Side-chain changes in a minibinder against a VapC toxin

A helical histidine, neighboured by tryptophan and phenylalanine, marks the site considered here on a type II toxin-antitoxin system VapC family toxin from Sphingomonadales. All structures and shifts in binding described are computed predictions rather than experimental observations.

Target sequence: MIIIDTSTWVDHFRGIDTLLDSPPVQSVRRLLHPFVYGELLLSGLPKNSAVREILQDLQMAPIAEPSEVAAFIEWAGLAGTGVGYVDAHLLVSARMLENGRLLTQDRNLMAQAQRLDMAYQP

Starting 64-residue binder: MSREEIVERVARELAFNLRTILARLVVKTGKSQEEVVKSPEFIEKAEKKIDEYSEELKEELKSA

In silico complex, binder last:
Amino acid sequence: MIIIDTSTWVDHFRGIDTLLDSPPVQSVRRLLHPFVYGELLLSGLPKNSAVREILQDLQMAPIAEPSEVAAFIEWAGLAGTGVGYVDAHLLVSARMLENGRLLTQDRNLMAQAQRLDMAYQP
Amino acid sequence: MSREEIVERVARELAFNLRTILARLVVKTGKSQEEVVKSPEFIEKAEKKIDEYSEELKEELKSA
Repeated sequence: MIIIDTSTWVDHFRGIDTLLDSPPVQSVRRLLHPFVYGELLLSGLPKNSAVREILQDLQMAPIAEPSEVAAFIEWAGLAGTGVGYVDAHLLVSARMLENGRLLTQDRNLMAQAQRLDMAYQP
Repeated sequence: MSREEIVERVARELAFNLRTILARLVVKTGKSQEEVVKSPEFIEKAEKKIDEYSEELKEELKSA
């Protein structure tokens, strides 16, 4: 199972790359994180009904408690790495899943996901 | 994987790809979804994608 970050969804819908079109990525179960959905709503992309239909067909990822994310930020040494708070939530939510991984193209988040052995690399 | 599971997977992947083509063209052109689904560009891209997945399905079913 994989969680996909907001910028990867935005790049997909804008046609910047074909990563999510690829067979390896389509062969895994993709979860929508509720905070990613909120960020996508703010982007305005789900006003497009084809975008909304794609997002609505996805299983939702679990949300970690704020205290659990705070403990993870400290334990994993995420301070000063350029990783945002939503990104930290994505990492913790991925750890809550059986064999959960994070798919991202953001340089800072990828570096931390790789270091933590949590990066999905098709 | 059973033949039924192969067909279901290929169908879901094709649906995702067709919705993606539509979403991208709406974003690119700013036209309504109703206008885009009738456009030659959508029809051409959709037909190409359907052909690709039809060949994938045939190959996988030969191996099942």

The binder meets this histidine, H12, with its first helix. Each step modifies the baseline, the best design so far.

The first step changes F to L at position 16, R to I at 24 and Y to L at 53, and predicted binding is greatly reduced. Binder F16 originally rests against target W9, H12, L20 and I54, R24 pairs with target D21, and Y53 grazes target Q26. The variant cannot be placed reliably, so lost packing and charge pairing are only inferred.

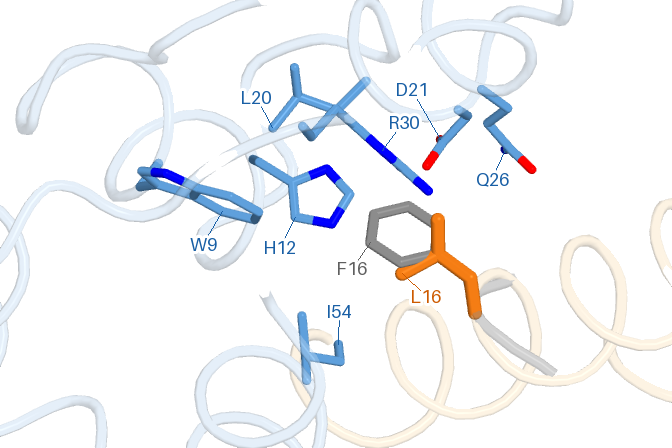
F to L at position 16, overlaid on the baseline pose, with the old side chain gray, the new orange and target residues, including W9, H12 and I54, blue. Here and below, any dashes link polar atoms that lie close in one sampled model; the discussion ignores those that don't recur across predictions.

Changing N to K at position 17, R to Y at 19 and T to W at 20 scores far below the baseline. The original residues hydrogen-bond to target Q26 and H12 and form salt bridges with target E53 and D57. Tryptophan may be too bulky beside the histidine.

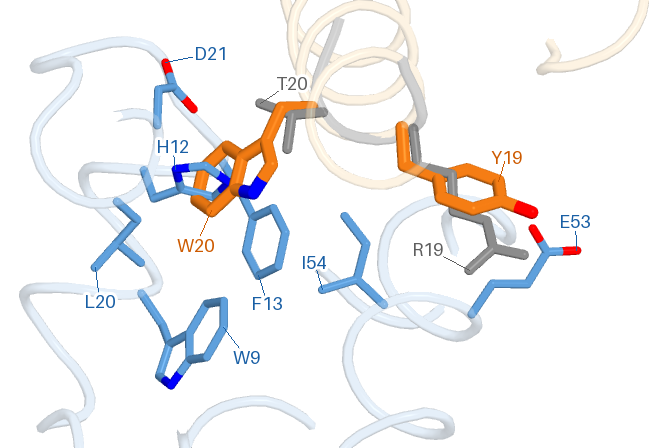
T to W at 20 and R to Y at 19, overlaid near target H12 and E53.

E to D at position 13 with R to L at 24 is predicted to diminish binding sharply. Binder R24 hydrogen-bonds to the target's H12 side chain and the backbone of H12 and D17, which a leucine side chain cannot do.

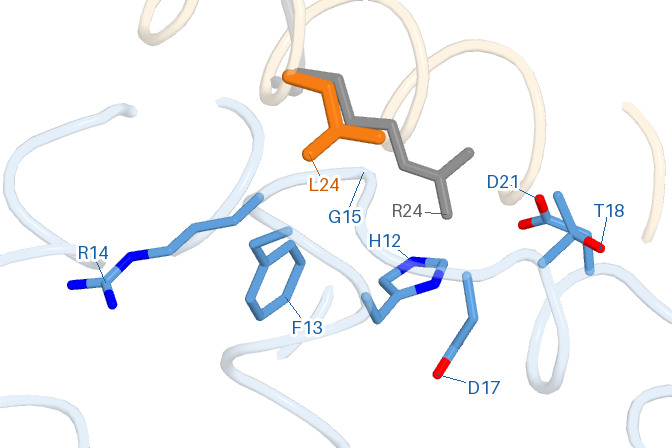
R to L at 24, overlaid near target H12, D17 and D21.

With R to L at position 19 and R to K at 24, the design is far inferior by the score. Lysine keeps the charge but may not reproduce arginine's branched hydrogen bonding. No dependable pose emerges to test this.

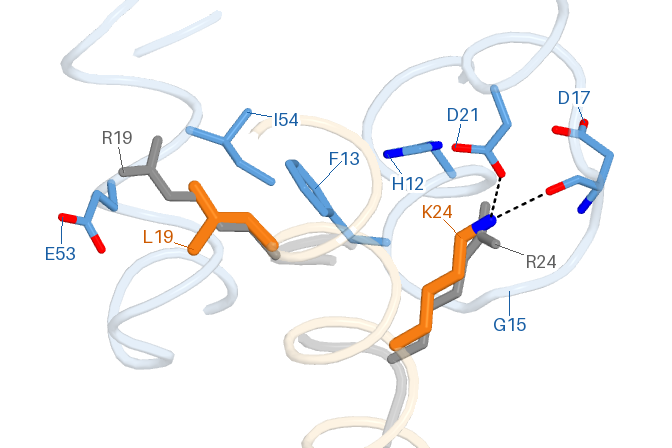
R to K at 24 and R to L at 19, near target D21 and E53.

Next come F to W at position 16, R to F at 19 and L to H at 22, and predicted binding falls steeply. The baseline residues cover target I54 and A50, where larger or additional rings may not fit.

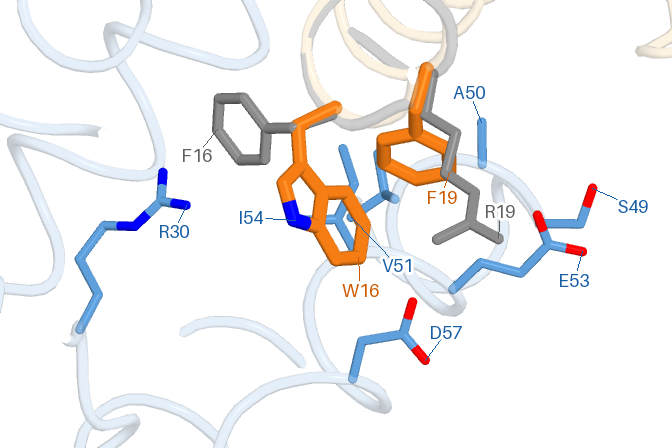
F to W at 16 and R to F at 19, overlaid near target E53 and I54.

R to Q at position 19 with R to T at 24 scores far below the baseline. Both replacements are neutral, so neither can keep the salt bridges to target D21, E53 and D57.

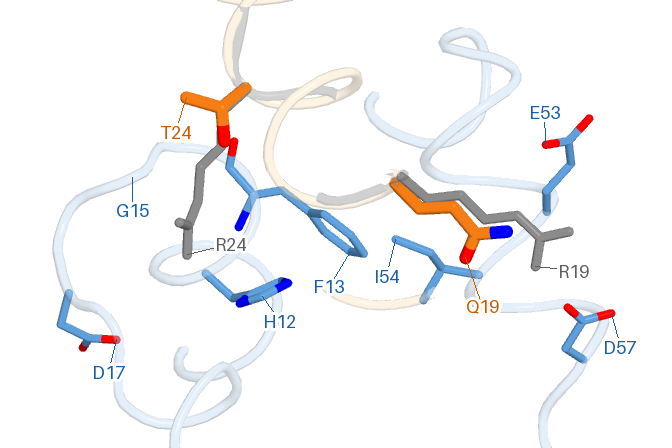
R to T at 24 and R to Q at 19, overlaid near target H12 and E53.

Changing R to N at position 24 and Q to L at 33 reduces predicted binding, though less severely. Asparagine probably falls short of target D21, and leucine cannot inherit glutamine's hydrogen bonds to target S49 and A50.

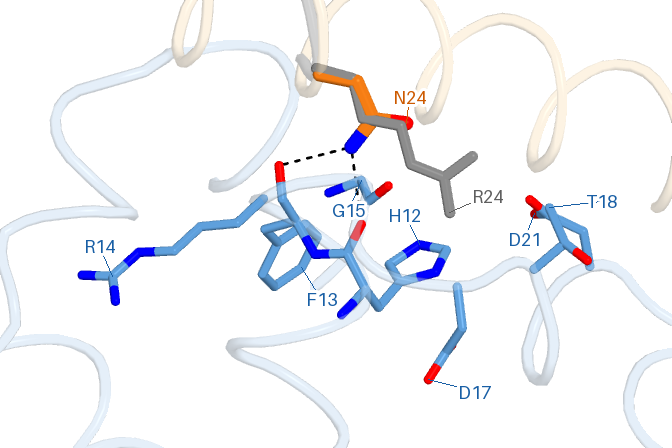
R to N at 24, near target H12, D17 and D21.

T to R at position 20, A to L at 23 and Q to A at 33 together are far inferior by the score. Binder A23 lies close against target N48 and A50, so enlarging both it and binder T20 plausibly pushes the helix away.

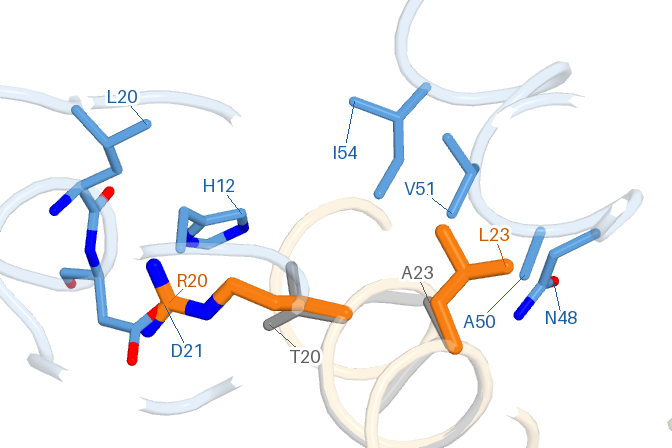
A to L at 23 and T to R at 20, overlaid near target H12 and A50.

Combining E to D at position 13, A to F at 23 and R to H at 24 greatly diminishes predicted binding. Crowding at target A50 and loss of arginine's polar network are both possible causes.

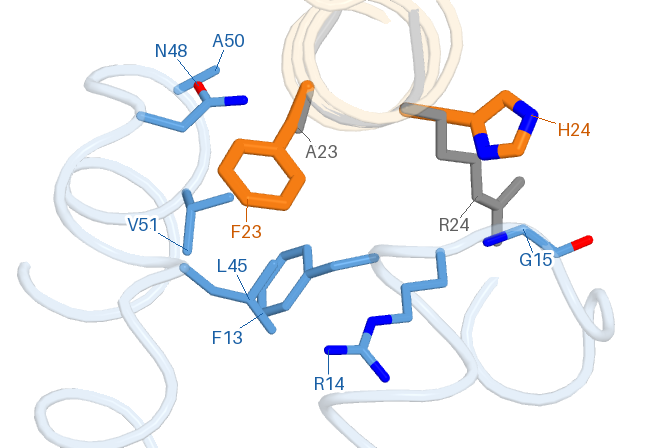
R to H at 24 and A to F at 23, overlaid near target F13 and N48.

F to K at position 16, R to N at 24 and Y to F at 53 score far below the baseline. Lysine would bring charge into the target's nonpolar patch around W9, while the salt bridge to target D21 is given up.

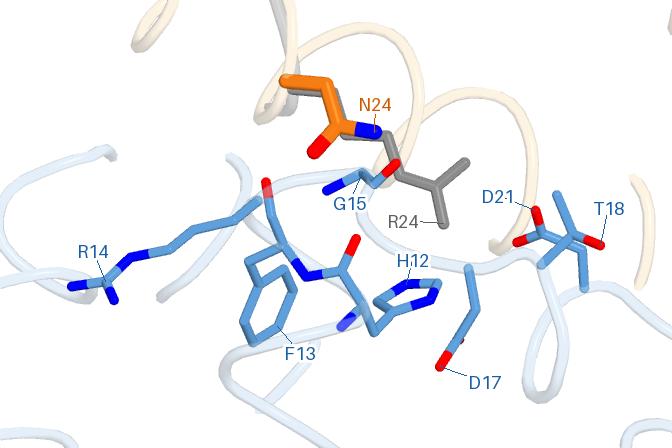
R to N at 24, overlaid near target H12 and D21.

After changing N to G at position 17, A to G at 23 and V to A at 27, predicted binding is much reduced. The smaller residues offer less to target Q26, A50 and R14, and glycines may loosen the helix.

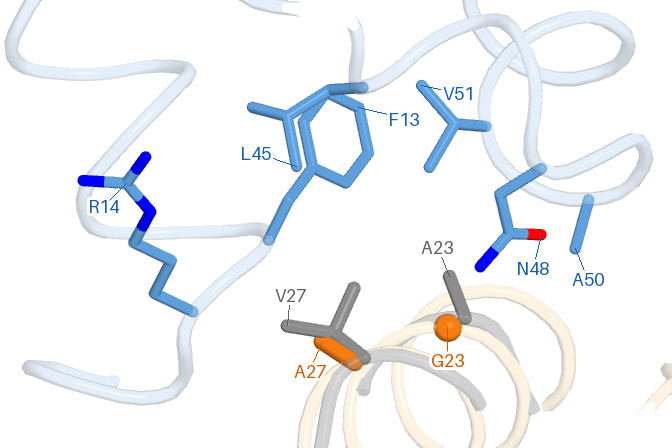
V to A at 27 and A to G at 23, overlaid near target R14 and A50.

F to I at position 16 with V to T at 27 is far inferior by the score. Isoleucine may cover target W9 and H12 less well than a flat ring. Like all the preceding variants, this one lacks a trustworthy pose, leaving the explanation tentative.

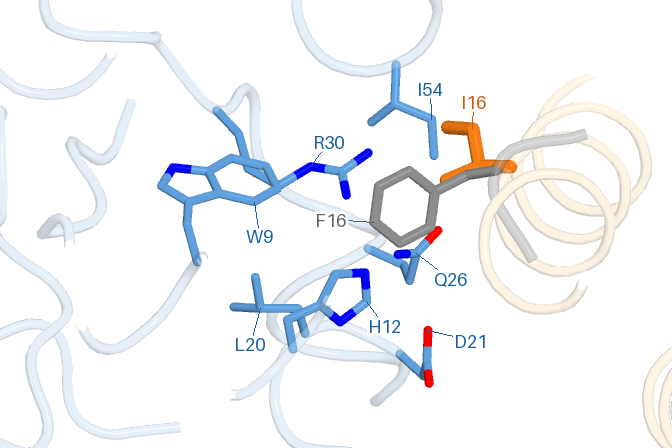
F to I at 16, near target W9, H12 and L20.

R to L at position 19 with E to L at 56 improves predicted binding and becomes the baseline. Binder L19 gives up the salt bridges but lies against target A50, E53 and I54, while binder E13 gains a salt bridge to target R30. Binder L56 makes no lasting contact, though it may contribute indirectly. Leucine at 19 earlier fared badly alongside lysine at 24, which casts suspicion on that lysine.

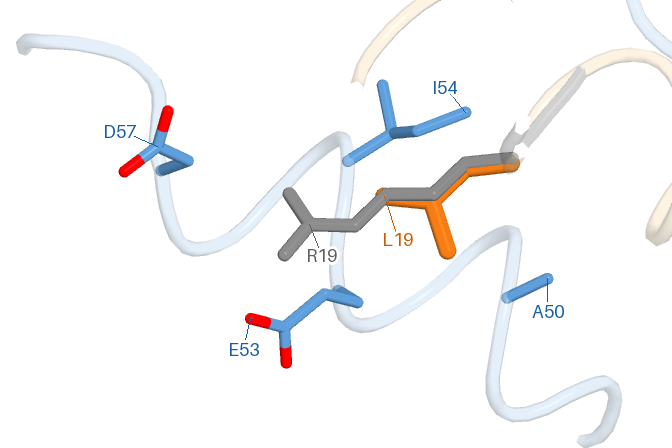
R to L at 19, near target A50, E53 and I54.

Changing L to W at position 19, T to L at 20 and V to S at 26 scores far below this baseline. No reliable pose results, but leucine cannot keep the hydrogen bond to target H12, and tryptophan may crowd target A50 and I54.

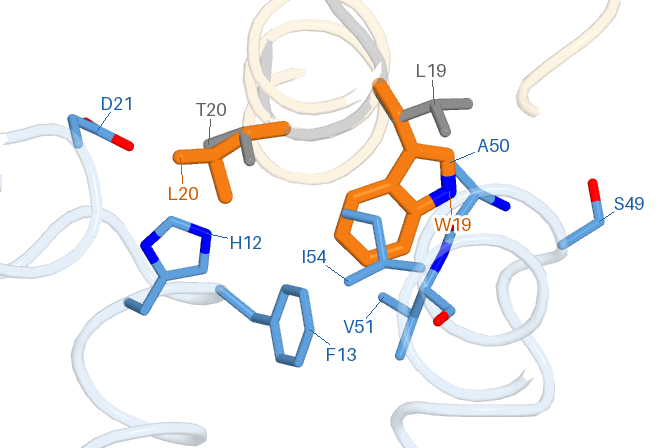
L to W at 19 and T to L at 20, overlaid near target H12 and I54.

E to M at position 13 with Q to E at 33 is predicted to boost binding, and both are kept. Methionine trades the salt bridge for packing against target P23 while still touching Q26, which binder F16 now also reaches. On the second helix, glutamate retains glutamine's hydrogen bonds and adds one to the target S49 backbone, a natural role for a carboxylate at the start of a helix.

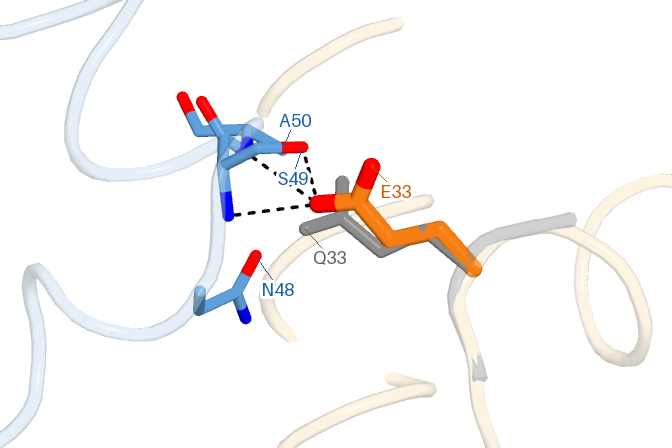
Q to E at 33, near target N48, S49 and A50.

V to I at position 27, K to R at 28 and Y to K at 53 score above the baseline and are carried forward. Position 27 shifts from target R14 to F13 and L45, plausibly better partners for a nonpolar side chain. Binder R28 has no persistent contact, and K53 loses a hydrogen bond that tyrosine had by now formed with target Q26. Elsewhere, binder M13 gains a backbone hydrogen bond, while V26 and E33 shed contacts.

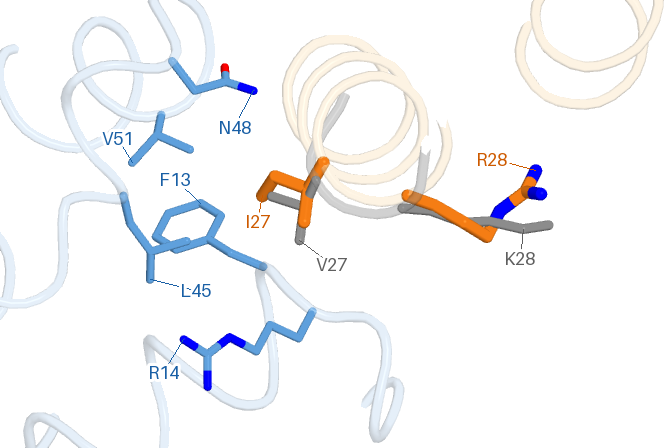
V to I at 27 and K to R at 28, with target F13, R14 and L45.

With N to D at position 17, T to S at 20 and L to I at 22, predicted binding is improved, giving a new baseline. The hydrogen bonds to target Q26 and H12 and the contact with A50 persist, and binder F16 reaches target R30. The contacts do not readily explain the gain, since binder D17 also sits near the like-charged target D21.

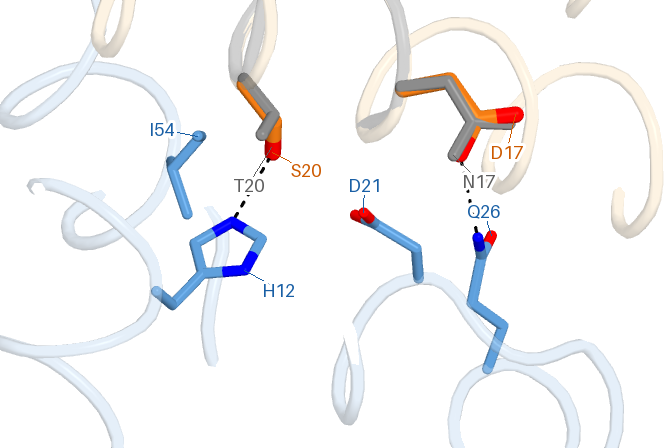
T to S at 20 and N to D at 17, near target H12, D21 and Q26.

L to M at position 19 with S to N at 20 scores far below the baseline and is discarded. Both positions keep their partners, but binder F16 loses target W9, H12 and L20. The longer side chains may displace the ring from that patch.

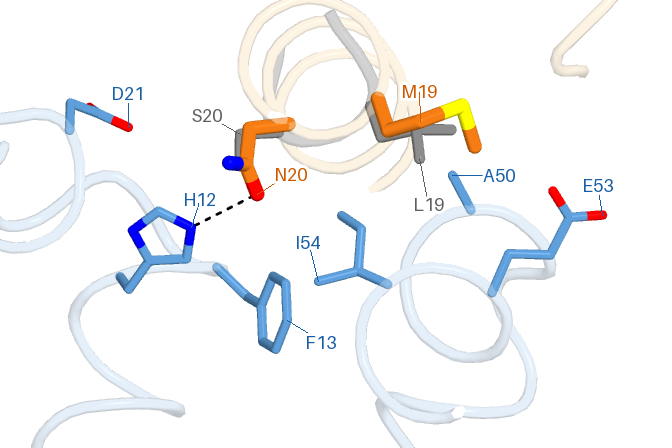
L to M at 19 and S to N at 20, near target H12 and I54.

The best design, far superior to the start by the score, thus carries M13, D17, L19, S20, I22, I27, R28, E33, K53 and L56.

Final sequence: MSREEIVERVARMLAFDLLSIIARLVIRTGKSEEEVVKSPEFIEKAEKKIDEKSELLKEELKSA

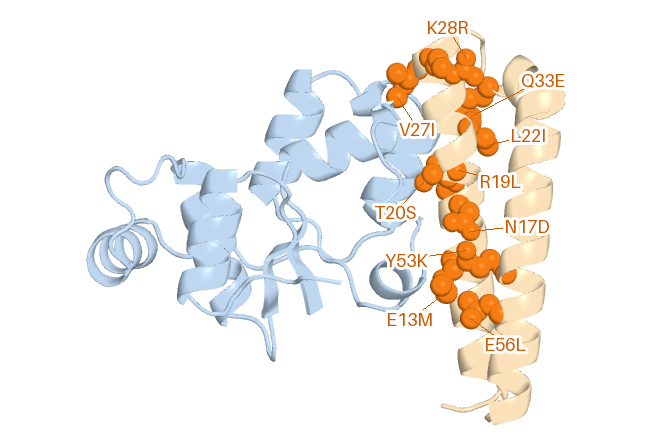
The final complex, with the target pale blue, the binder pale orange and changed side chains as orange spheres.

The predictions favor a binder helix that sets F16 against target W9, H12, L20 and I54, and R24 against target H12, D17 and D21. They also favor a small hydroxyl side chain at binder position 20, alanine at 23, aliphatic residues at 19, 22 and 27, and a hydrogen-bond acceptor at 33 facing target S49. Because changes always come in groups, each preference remains an inference. The designs to avoid are those that replace binder F16 or R24, enlarge positions 20 or 23, or put an aromatic ring at 19.